The target is a putative pterin-4-alpha-carbinolamine dehydratase from Shewanella sp.

Target sequence: MTALTQMKCEACQADAPKVTDAELAELIRMVPDWGVQVRDGIMQLERVYKFKNFKLAMAFTNKLADLAEEEFHHPGILTEWGKVTVTWWSHSIKGLHKNDFIMAAKTDQLLD

Starting nanobody, numbered sequentially along the chain: ELQLVESGGGLVQAGGSLTVSCAASGFTSDIIAMGWSRQAPGKERELVAAIFLEAYANYADTVKGRFTISRDNAKNTLYLQMNSLKPEDTAMYYCAASRYFSPGRPLGDLPYWGQGTQVTVSG

A model of the two together, with the target as the first chain:
């Protein structure tokens, strides 16, 4: 299976299907540090990244913002002193698409 | 509020089989994972099986090949089929649930719990 970080996000129309339970189980294992939960009725990927201080947390946030603009797919980002909480979901389908897993894997790569 | 009610426990002879069930009620729409933990007297509680949605199940080594977890989301019911039971399987069996799942973190502390059903294996 091709590594998620080598893939490009696809256009995601409002009528695109959400990942199936079987696809989700496969994809989540490729980003094992991410979790799945439902927030406001929408299934989302989430990871909390830890840092020594706010400056490093903000630097990571800015790298993530650049990645999101580059791929034109945007996450939830909560930046606090010493941590950044990142969530991925696809707004157009109100759920999870393969793109969200691609972006989760690329988010992990920002740690260098 | 989420409620989990176990049933189907009882006394069974070594080598026998038993199915325990867990009915979930209340606010169930956001449950991502469910599982079974057990606690024998004087021992720590251990996770024996967990299932992510309806698709991905995993088991403790001590029950692998003998126990099968399944989930019927339409009925909001979780099952544990236990075959080839041994006296060391004697425990209180608890249904548990979580609104969160990650493959990189163990499911050892699921935040929602039932009251348990006793399984006693004689012999």
């Amino acid at each position: 299976m091709t590594a998620l970080t080598q893939m490009k996000c696809e256009a995601c129309q409002a009528d695109a299907p959400k990942v199936t339970d079987a696809e989700l189980a496969e994809l989540i294992r490729m980003v094992p540090d991410w979790g799945v939960q439902v927030r406001d009725g929408i299934m989302q990927l989430e990871r909390v990244y830890k840092f020594k201080n706010f400056k490093l947390a903000m630097a990571f946030t800015n790298k993530l913002a650049d990645l999101a603009e580059e791929e034109f797919h945007h996450p939830g980002i909560l930046t606090e002193w010493g941590k950044v909480t990142v969530t991925w979901w696809s707004h157009s389908i109100k759920g999870l698409h393969k793109n969200d897993f691609i972006m989760a894997a690329k988010t992990d790569q920002l740690l260098d | 509020e989420l409620q989990l009610v176990e049933s189907g426990g009882g006394l069974v002879q070594a080598g026998g089989s038993l199915t325990v069930s867990c009915a979930a009620s209340g606010f169930t729409s956001d449950i991502i994972a469910m599982g079974w933990s057990r606690q024998a007297p004087g021992k720590e509680r251990e996770l024996v099986a967990a299932i992510f949605l309806e698709a991905y199940a995993n088991y403790a080594d001590t029950v692998k090949g003998r126990f099968t977890i399944s989930r019927d989301n339409a009925k909001n019911t979780l099952y544990l089929q236990m075959n080839s039971l041994k006296p060391e399987d004697t425990a209180m069996y608890y249904c548990a649930a979580s609104r969160y799942f990650s493959p990189g973190r163990p499911l050892g502390d699921l935040p929602y719990w039932g009251q348990g059903t006793q399984v006693t294996v004689s012999g």

All structures and outcomes here are computed predictions, with no experimental confirmation.

## Design 1: positions 57 and 101

What happens when the starting nanobody, our first reference, gets threonine in place of Ala57 and tyrosine in place of Phe101?

Prediction: Computed binding goes up, and this becomes the reference. Position 57 in CDR2 has no steady target contact, while 101 in CDR3 keeps its backbone hydrogen bond to target Val36. Binder Arg99 gains a backbone bond to target Val38, as Ser102 and Gly104 in the same loop lose their bonds. CDR3 may settle differently, though neither edit can be credited alone.

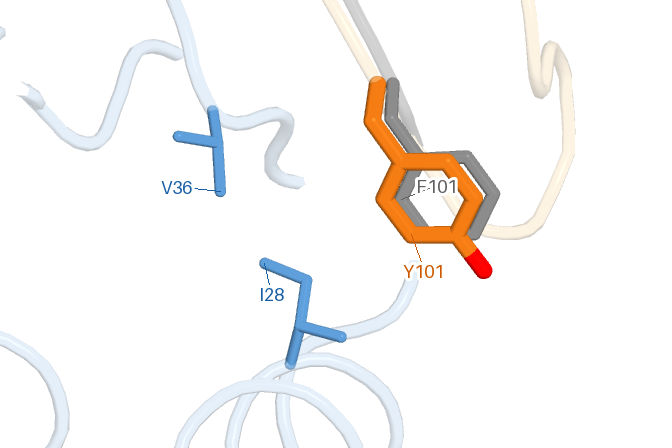
Tyrosine in place of Phe101, with the old side chain gray, the new one orange, and target Ile28 and Val36 blue. Each close-up shows one of several predicted models, with close polar atoms joined by dashes; some don't hold up in repeat predictions, and the text doesn't count them.

## Design 2: positions 55 and 99

What about serine in place of Ala55 and tyrosine in place of Arg99?

Prediction: The pair is expected to hurt. Ser55 only grazes target Asp21, where alanine rested, and Tyr99 loses the backbone bond to target Val38. Either loss could be responsible.

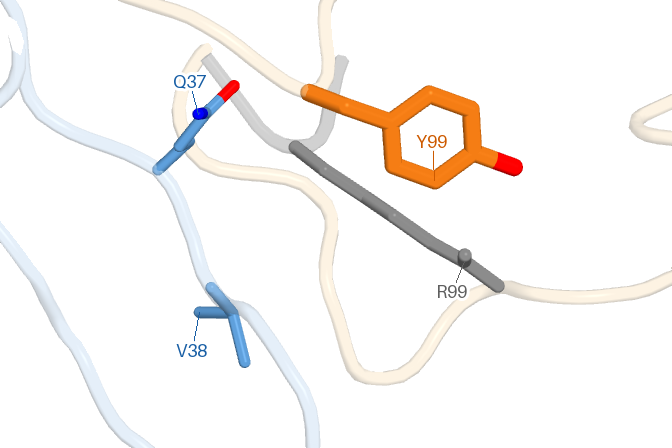
Tyrosine in place of Arg99, beside target Gln37 and Val38.

## Design 3: positions 32 and 100

How do valine in place of Ile32 and isoleucine in place of Tyr100 fare?

Prediction: This is a poorer predicted binder. The shorter valine loosens CDR1's contact with target Val36 and Val38. Ile100 still lies against target Gly35 and Gln37, but binder Asp30 and Arg99 let go of target Val38, which may explain the drop.

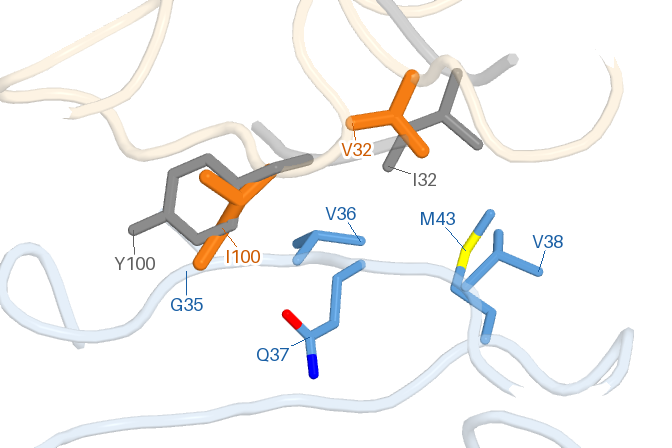
Isoleucine in place of Tyr100 and valine in place of Ile32, with target Gly35 through Val38 and Met43.

## Design 4: positions 53 and 100

What follows from phenylalanine in place of Leu53 and glutamate in place of Tyr100?

Prediction: Computed binding goes down. Phe53 reaches target Leu24 as well as Asp21, but Glu100 gives up the ring's fit against target Gly35 and Gln37. Glycine leaves backbone exposed, and a flat ring probably covers it better than a flexible, charged chain.

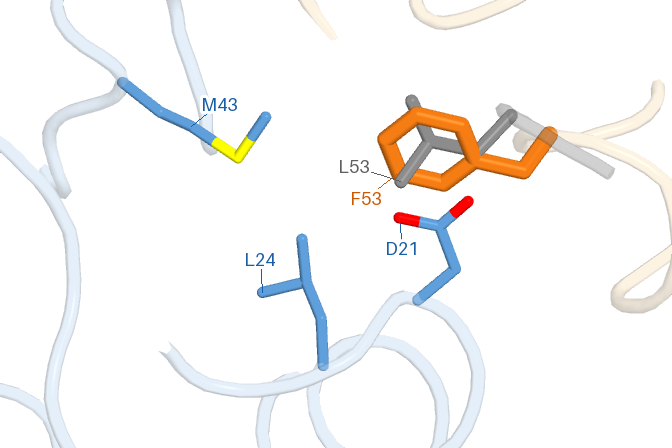
Phenylalanine in place of Leu53, with target Asp21, Leu24 and Met43.

## Design 5: position 55

What does methionine in place of Ala55 do?

Prediction: It is expected to help slightly, and it joins the reference. The longer CDR2 side chain reaches Ala22 as well as Asp21 on the target helix, perhaps burying a little more surface. Binder Arg99 also adds a hydrogen bond from its backbone to target Gln37.

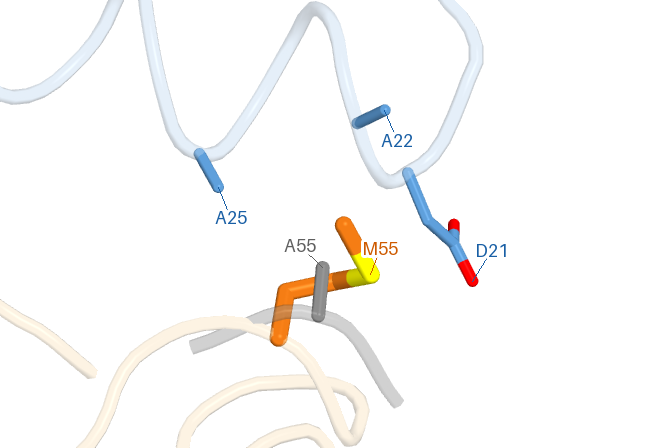
Methionine in place of Ala55, with target Asp21, Ala22 and Ala25.

## Design 6: positions 30 and 55

How about valine in place of Asp30 and leucine in place of Met55?

Prediction: The design comes out behind. Leucine keeps methionine's helix contacts, so suspicion falls on CDR1, where Val30 has no lasting contact and neighbouring Ile32 also slips off target Val38.

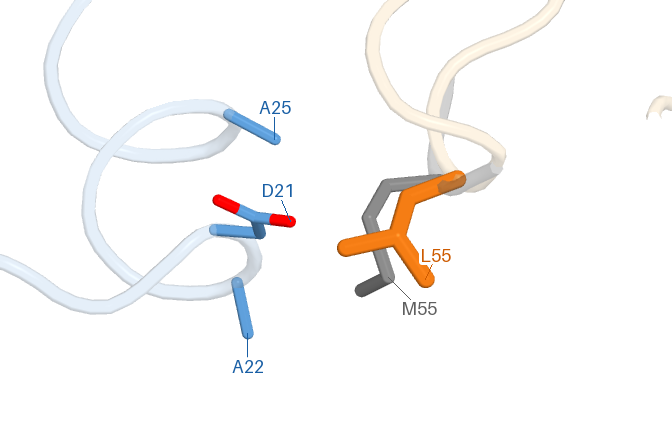
Leucine in place of Met55, with target Asp21, Ala22 and Ala25.

## Design 7: positions 104 and 110

What comes of asparagine in place of Gly104 and serine in place of Leu110?

Prediction: This is a better predicted binder, and both edits enter the reference. Where glycine had no steady contact, Asn104 nestles against a target loop, hydrogen bonding to the Pro32 backbone and to Asp33. An amide suits such oxygen-rich partners. Position 110 stays clear of the target, making asparagine the likelier cause, though it is not tested alone.

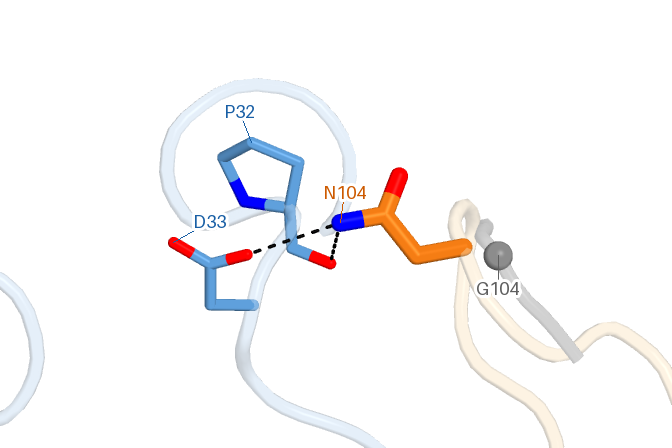
Asparagine in place of Gly104, with target Pro32 and Asp33.

## Design 8: positions 55 and 106

What happens with alanine in place of Met55 and glycine in place of Pro106?

Prediction: Computed binding rises, giving a new reference. Neither new residue holds the target steadily, so the effect seems indirect. Binder Tyr56 shifts from target Arg29 to Asp21 and Ala25, and binder Ser102 bonds to the target Pro32 backbone as the side chain of binder Asn104 releases it. More room in CDR2 or a more flexible CDR3 could allow this.

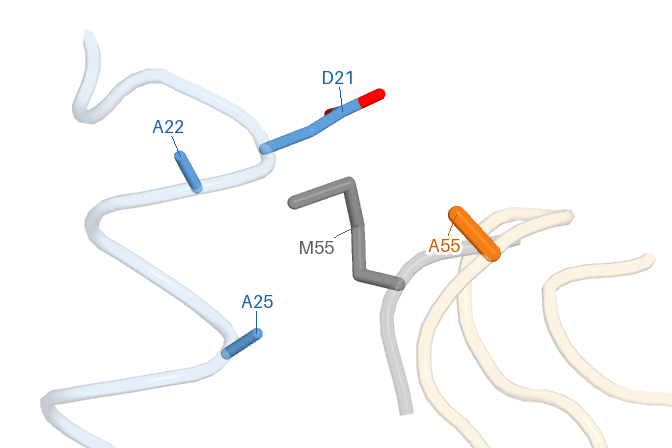
Alanine in place of Met55, with target Asp21, Ala22 and Ala25.

## Design 9: position 102

What is the effect of arginine in place of Ser102?

Prediction: Computed binding falls sharply. Serine's small hydroxyl bonds to the target backbone at Pro32 and Trp34. Arginine instead bonds to the backbone of target Asp33 and brings its positive charge near target Arg47. Lost bonds, bulk and repulsion may all contribute.

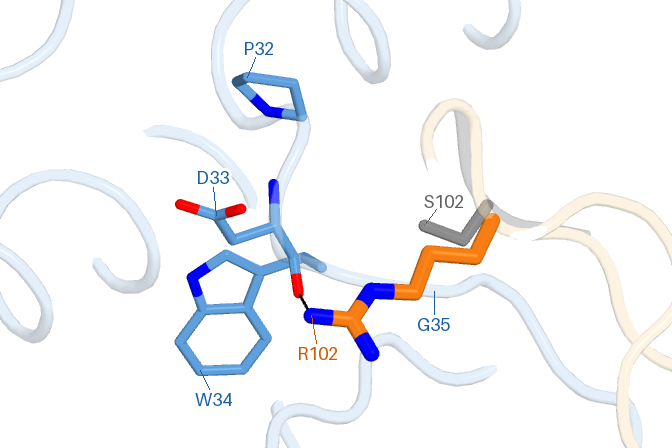
Arginine in place of Ser102, with target Pro32 through Gly35.

## Design 10: positions 103 and 104

How do aspartate in place of Pro103 and threonine in place of Asn104 compare?

Prediction: They come out behind the reference. Asp103 loses proline's snug contact with target Ile28 and Pro32, a nonpolar patch that probably suits a charge poorly. Thr104 still bonds to target Pro32, but no longer to Asp33.

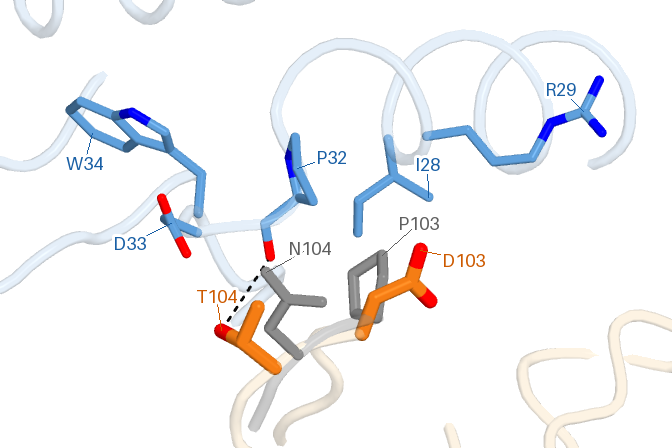
Threonine in place of Asn104 and aspartate in place of Pro103, with target Ile28, Arg29 and Pro32 through Trp34.

## Design 11: positions 32 and 56

What about leucine in place of Ile32 and phenylalanine in place of Tyr56?

Prediction: Computed binding is about the same, and the reference stays. Leu32 still covers target Val36 and Val38, and Phe56 keeps tyrosine's helix contacts, although binder Arg99 loses its backbone bond. The hydroxyl at 56 appears dispensable.

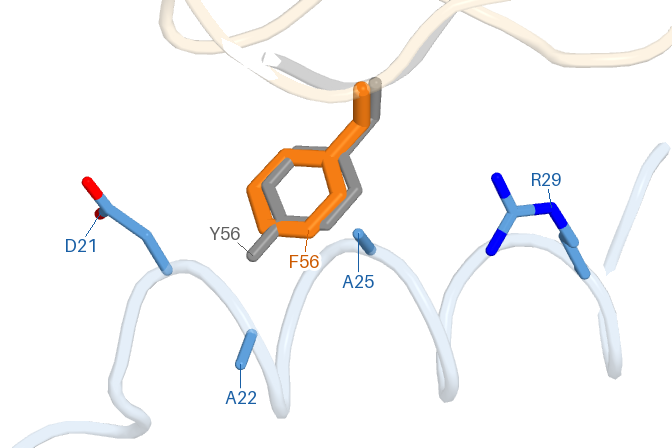
Phenylalanine in place of Tyr56, with target Asp21, Ala22, Ala25 and Arg29.

## Design 12: positions 30 and 100

What do isoleucine in place of Asp30 and histidine in place of Tyr100 bring?

Prediction: This is a far poorer predicted binder. Positions 30 and 32 of the binder both lose target Val38, and the smaller histidine ring keeps target Gly35 but misses Gln37. Weakening two neighbouring holds on the target strand may explain the large drop.

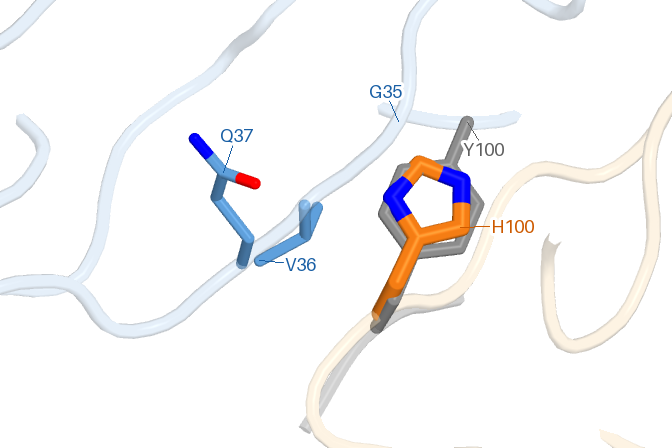
Histidine in place of Tyr100, with target Gly35, Val36 and Gln37.

## Design 13: position 103

How does valine in place of Pro103 fare?

Prediction: It comes out roughly level and is not kept. Valine preserves the contacts with target Ile28 and Pro32 and adds Arg29, suggesting that a compact nonpolar group matters more here than proline's rigidity.

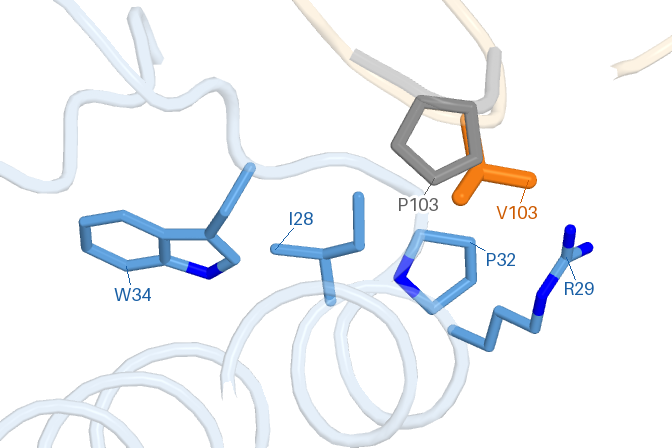
Valine in place of Pro103, with target Ile28, Arg29, Pro32 and Trp34.

## Design 14: positions 56 and 100

What happens with methionine in place of both Tyr56 and Tyr100?

Prediction: The edits are expected to hurt. Met56 trades target Asp21 and Ala22 for Arg29, and Met100 loses target Gly35. Slender chains seem to cover these surfaces less well than rings. Binder Arg105 also approaches the like-charged target Arg47.

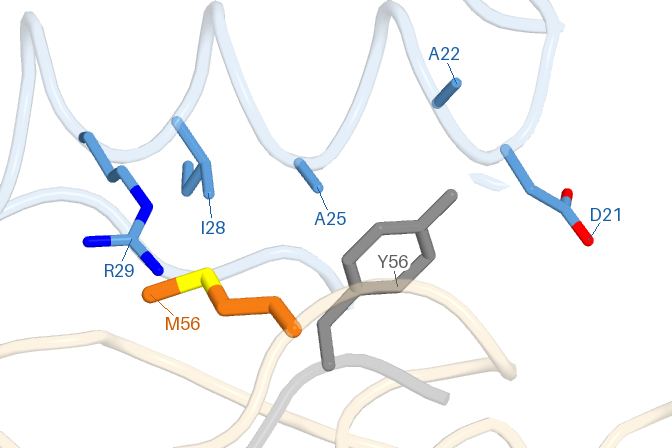
Methionine in place of Tyr56, with target Asp21, Ala22, Ala25, Ile28 and Arg29.

## Design 15: positions 52 and 103

What follows from tyrosine in place of Phe52 and tryptophan in place of Pro103?

Prediction: Computed binding drops. Tyr52 gains a hydrogen bond to the target Ala25 backbone but leaves Leu24 for Ile28, while Trp103 loses target Ile28. The added bulk may displace the binder, since CDR1 also parts from target Val38.

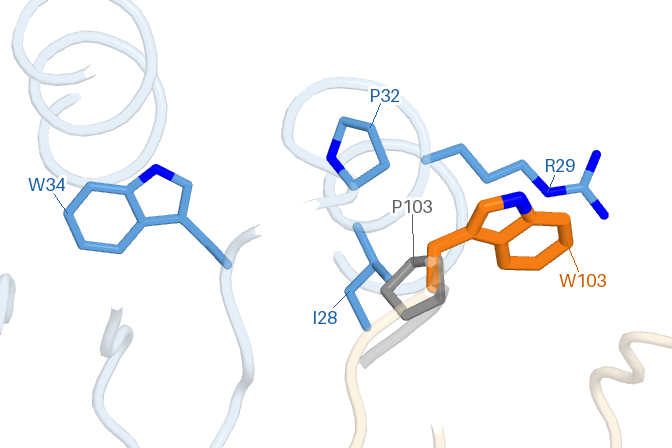
Tryptophan in place of Pro103, with target Ile28, Arg29, Pro32 and Trp34.

## Design 16: positions 101 and 104

How about phenylalanine in place of Tyr101 and arginine in place of Asn104?

Prediction: The result is a poorer predicted binder. Both positions keep their backbone bonds, and Arg104 turns the hydrogen bond with target Asp33 into a salt bridge. These contacts do not explain the decline.

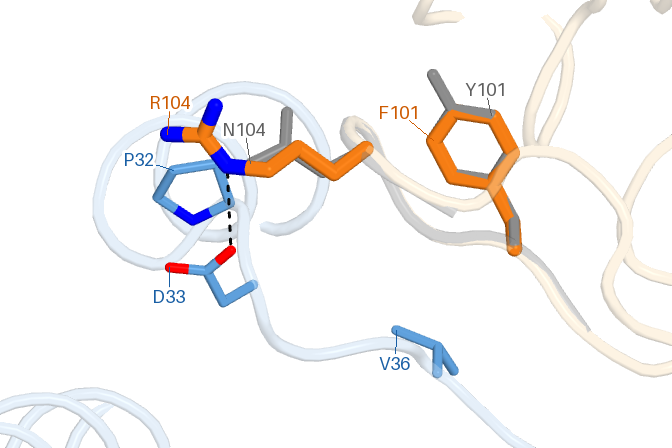
Arginine in place of Asn104 and phenylalanine in place of Tyr101, with target Pro32, Asp33 and Val36.

## Design 17: positions 30 and 100

What comes of tyrosine in place of Asp30 and threonine in place of Tyr100?

Prediction: The design comes out behind. Thr100 bonds to the target Val36 backbone but no longer covers Gly35 and Gln37. Tyr30 merely brushes target Val38, and binder Ile32 loses both target valines. The new bond apparently cannot repay the lost packing.

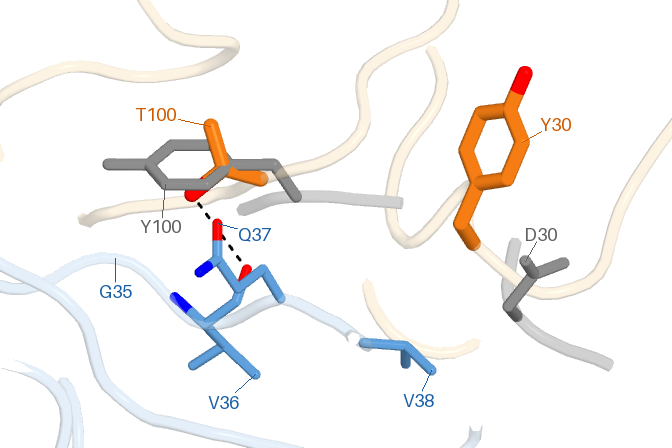
Threonine in place of Tyr100 and tyrosine in place of Asp30, with target Gly35 through Val38.

## Design 18: position 56

What does valine in place of Tyr56 do?

Prediction: It is expected to hurt. Tyrosine spans target Asp21, Ala22 and Ala25, whereas valine reaches only Ala25. Since phenylalanine keeps that span, the ring's breadth is probably what counts.

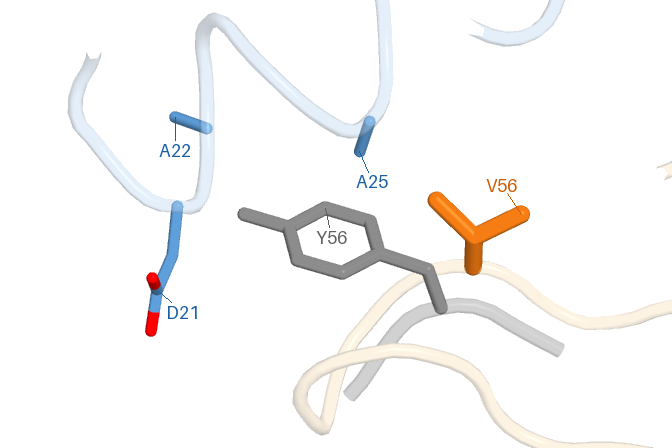
Valine in place of Tyr56, with target Asp21, Ala22 and Ala25.

## What the predictions favor

The best is design 8, a far better predicted binder than the start. It carries Thr57, Tyr101, Asn104, Gly106 and Ser110, with position 55 back at alanine.

Final sequence: ELQLVESGGGLVQAGGSLTVSCAASGFTSDIIAMGWSRQAPGKERELVAAIFLEAYTNYADTVKGRFTISRDNAKNTLYLQMNSLKPEDTAMYYCAASRYYSPNRGLGDSPYWGQGTQVTVSG

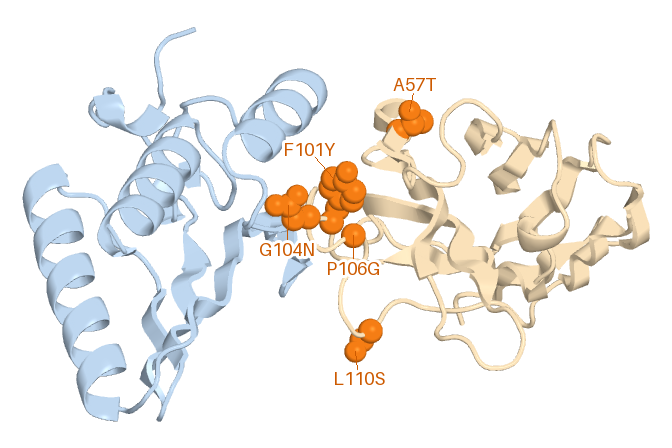
The final complex, with the target pale blue, the binder pale orange, and side chains that differ from the start as orange spheres.

Along the target strand from Gly35 to Val38, the predictions favor backbone pairing through binder Arg99 and Tyr101, supported by Tyr100, Asp30 and isoleucine or leucine at 32. Every design replacing Asp30 or Tyr100 falls behind, though each carries a second edit. Against the target helix, they favor hydrophobic cover from binder Phe52, Leu53 and an aromatic ring at 56.

Around target Pro32 to Trp34, the favored binder has a small hydrogen-bonding serine at 102, compact nonpolar proline or valine at 103, and asparagine at 104. The predictions argue most clearly against arginine at 102 and a small side chain at 56, and more tentatively, from paired edits, against charge or bulk at 103.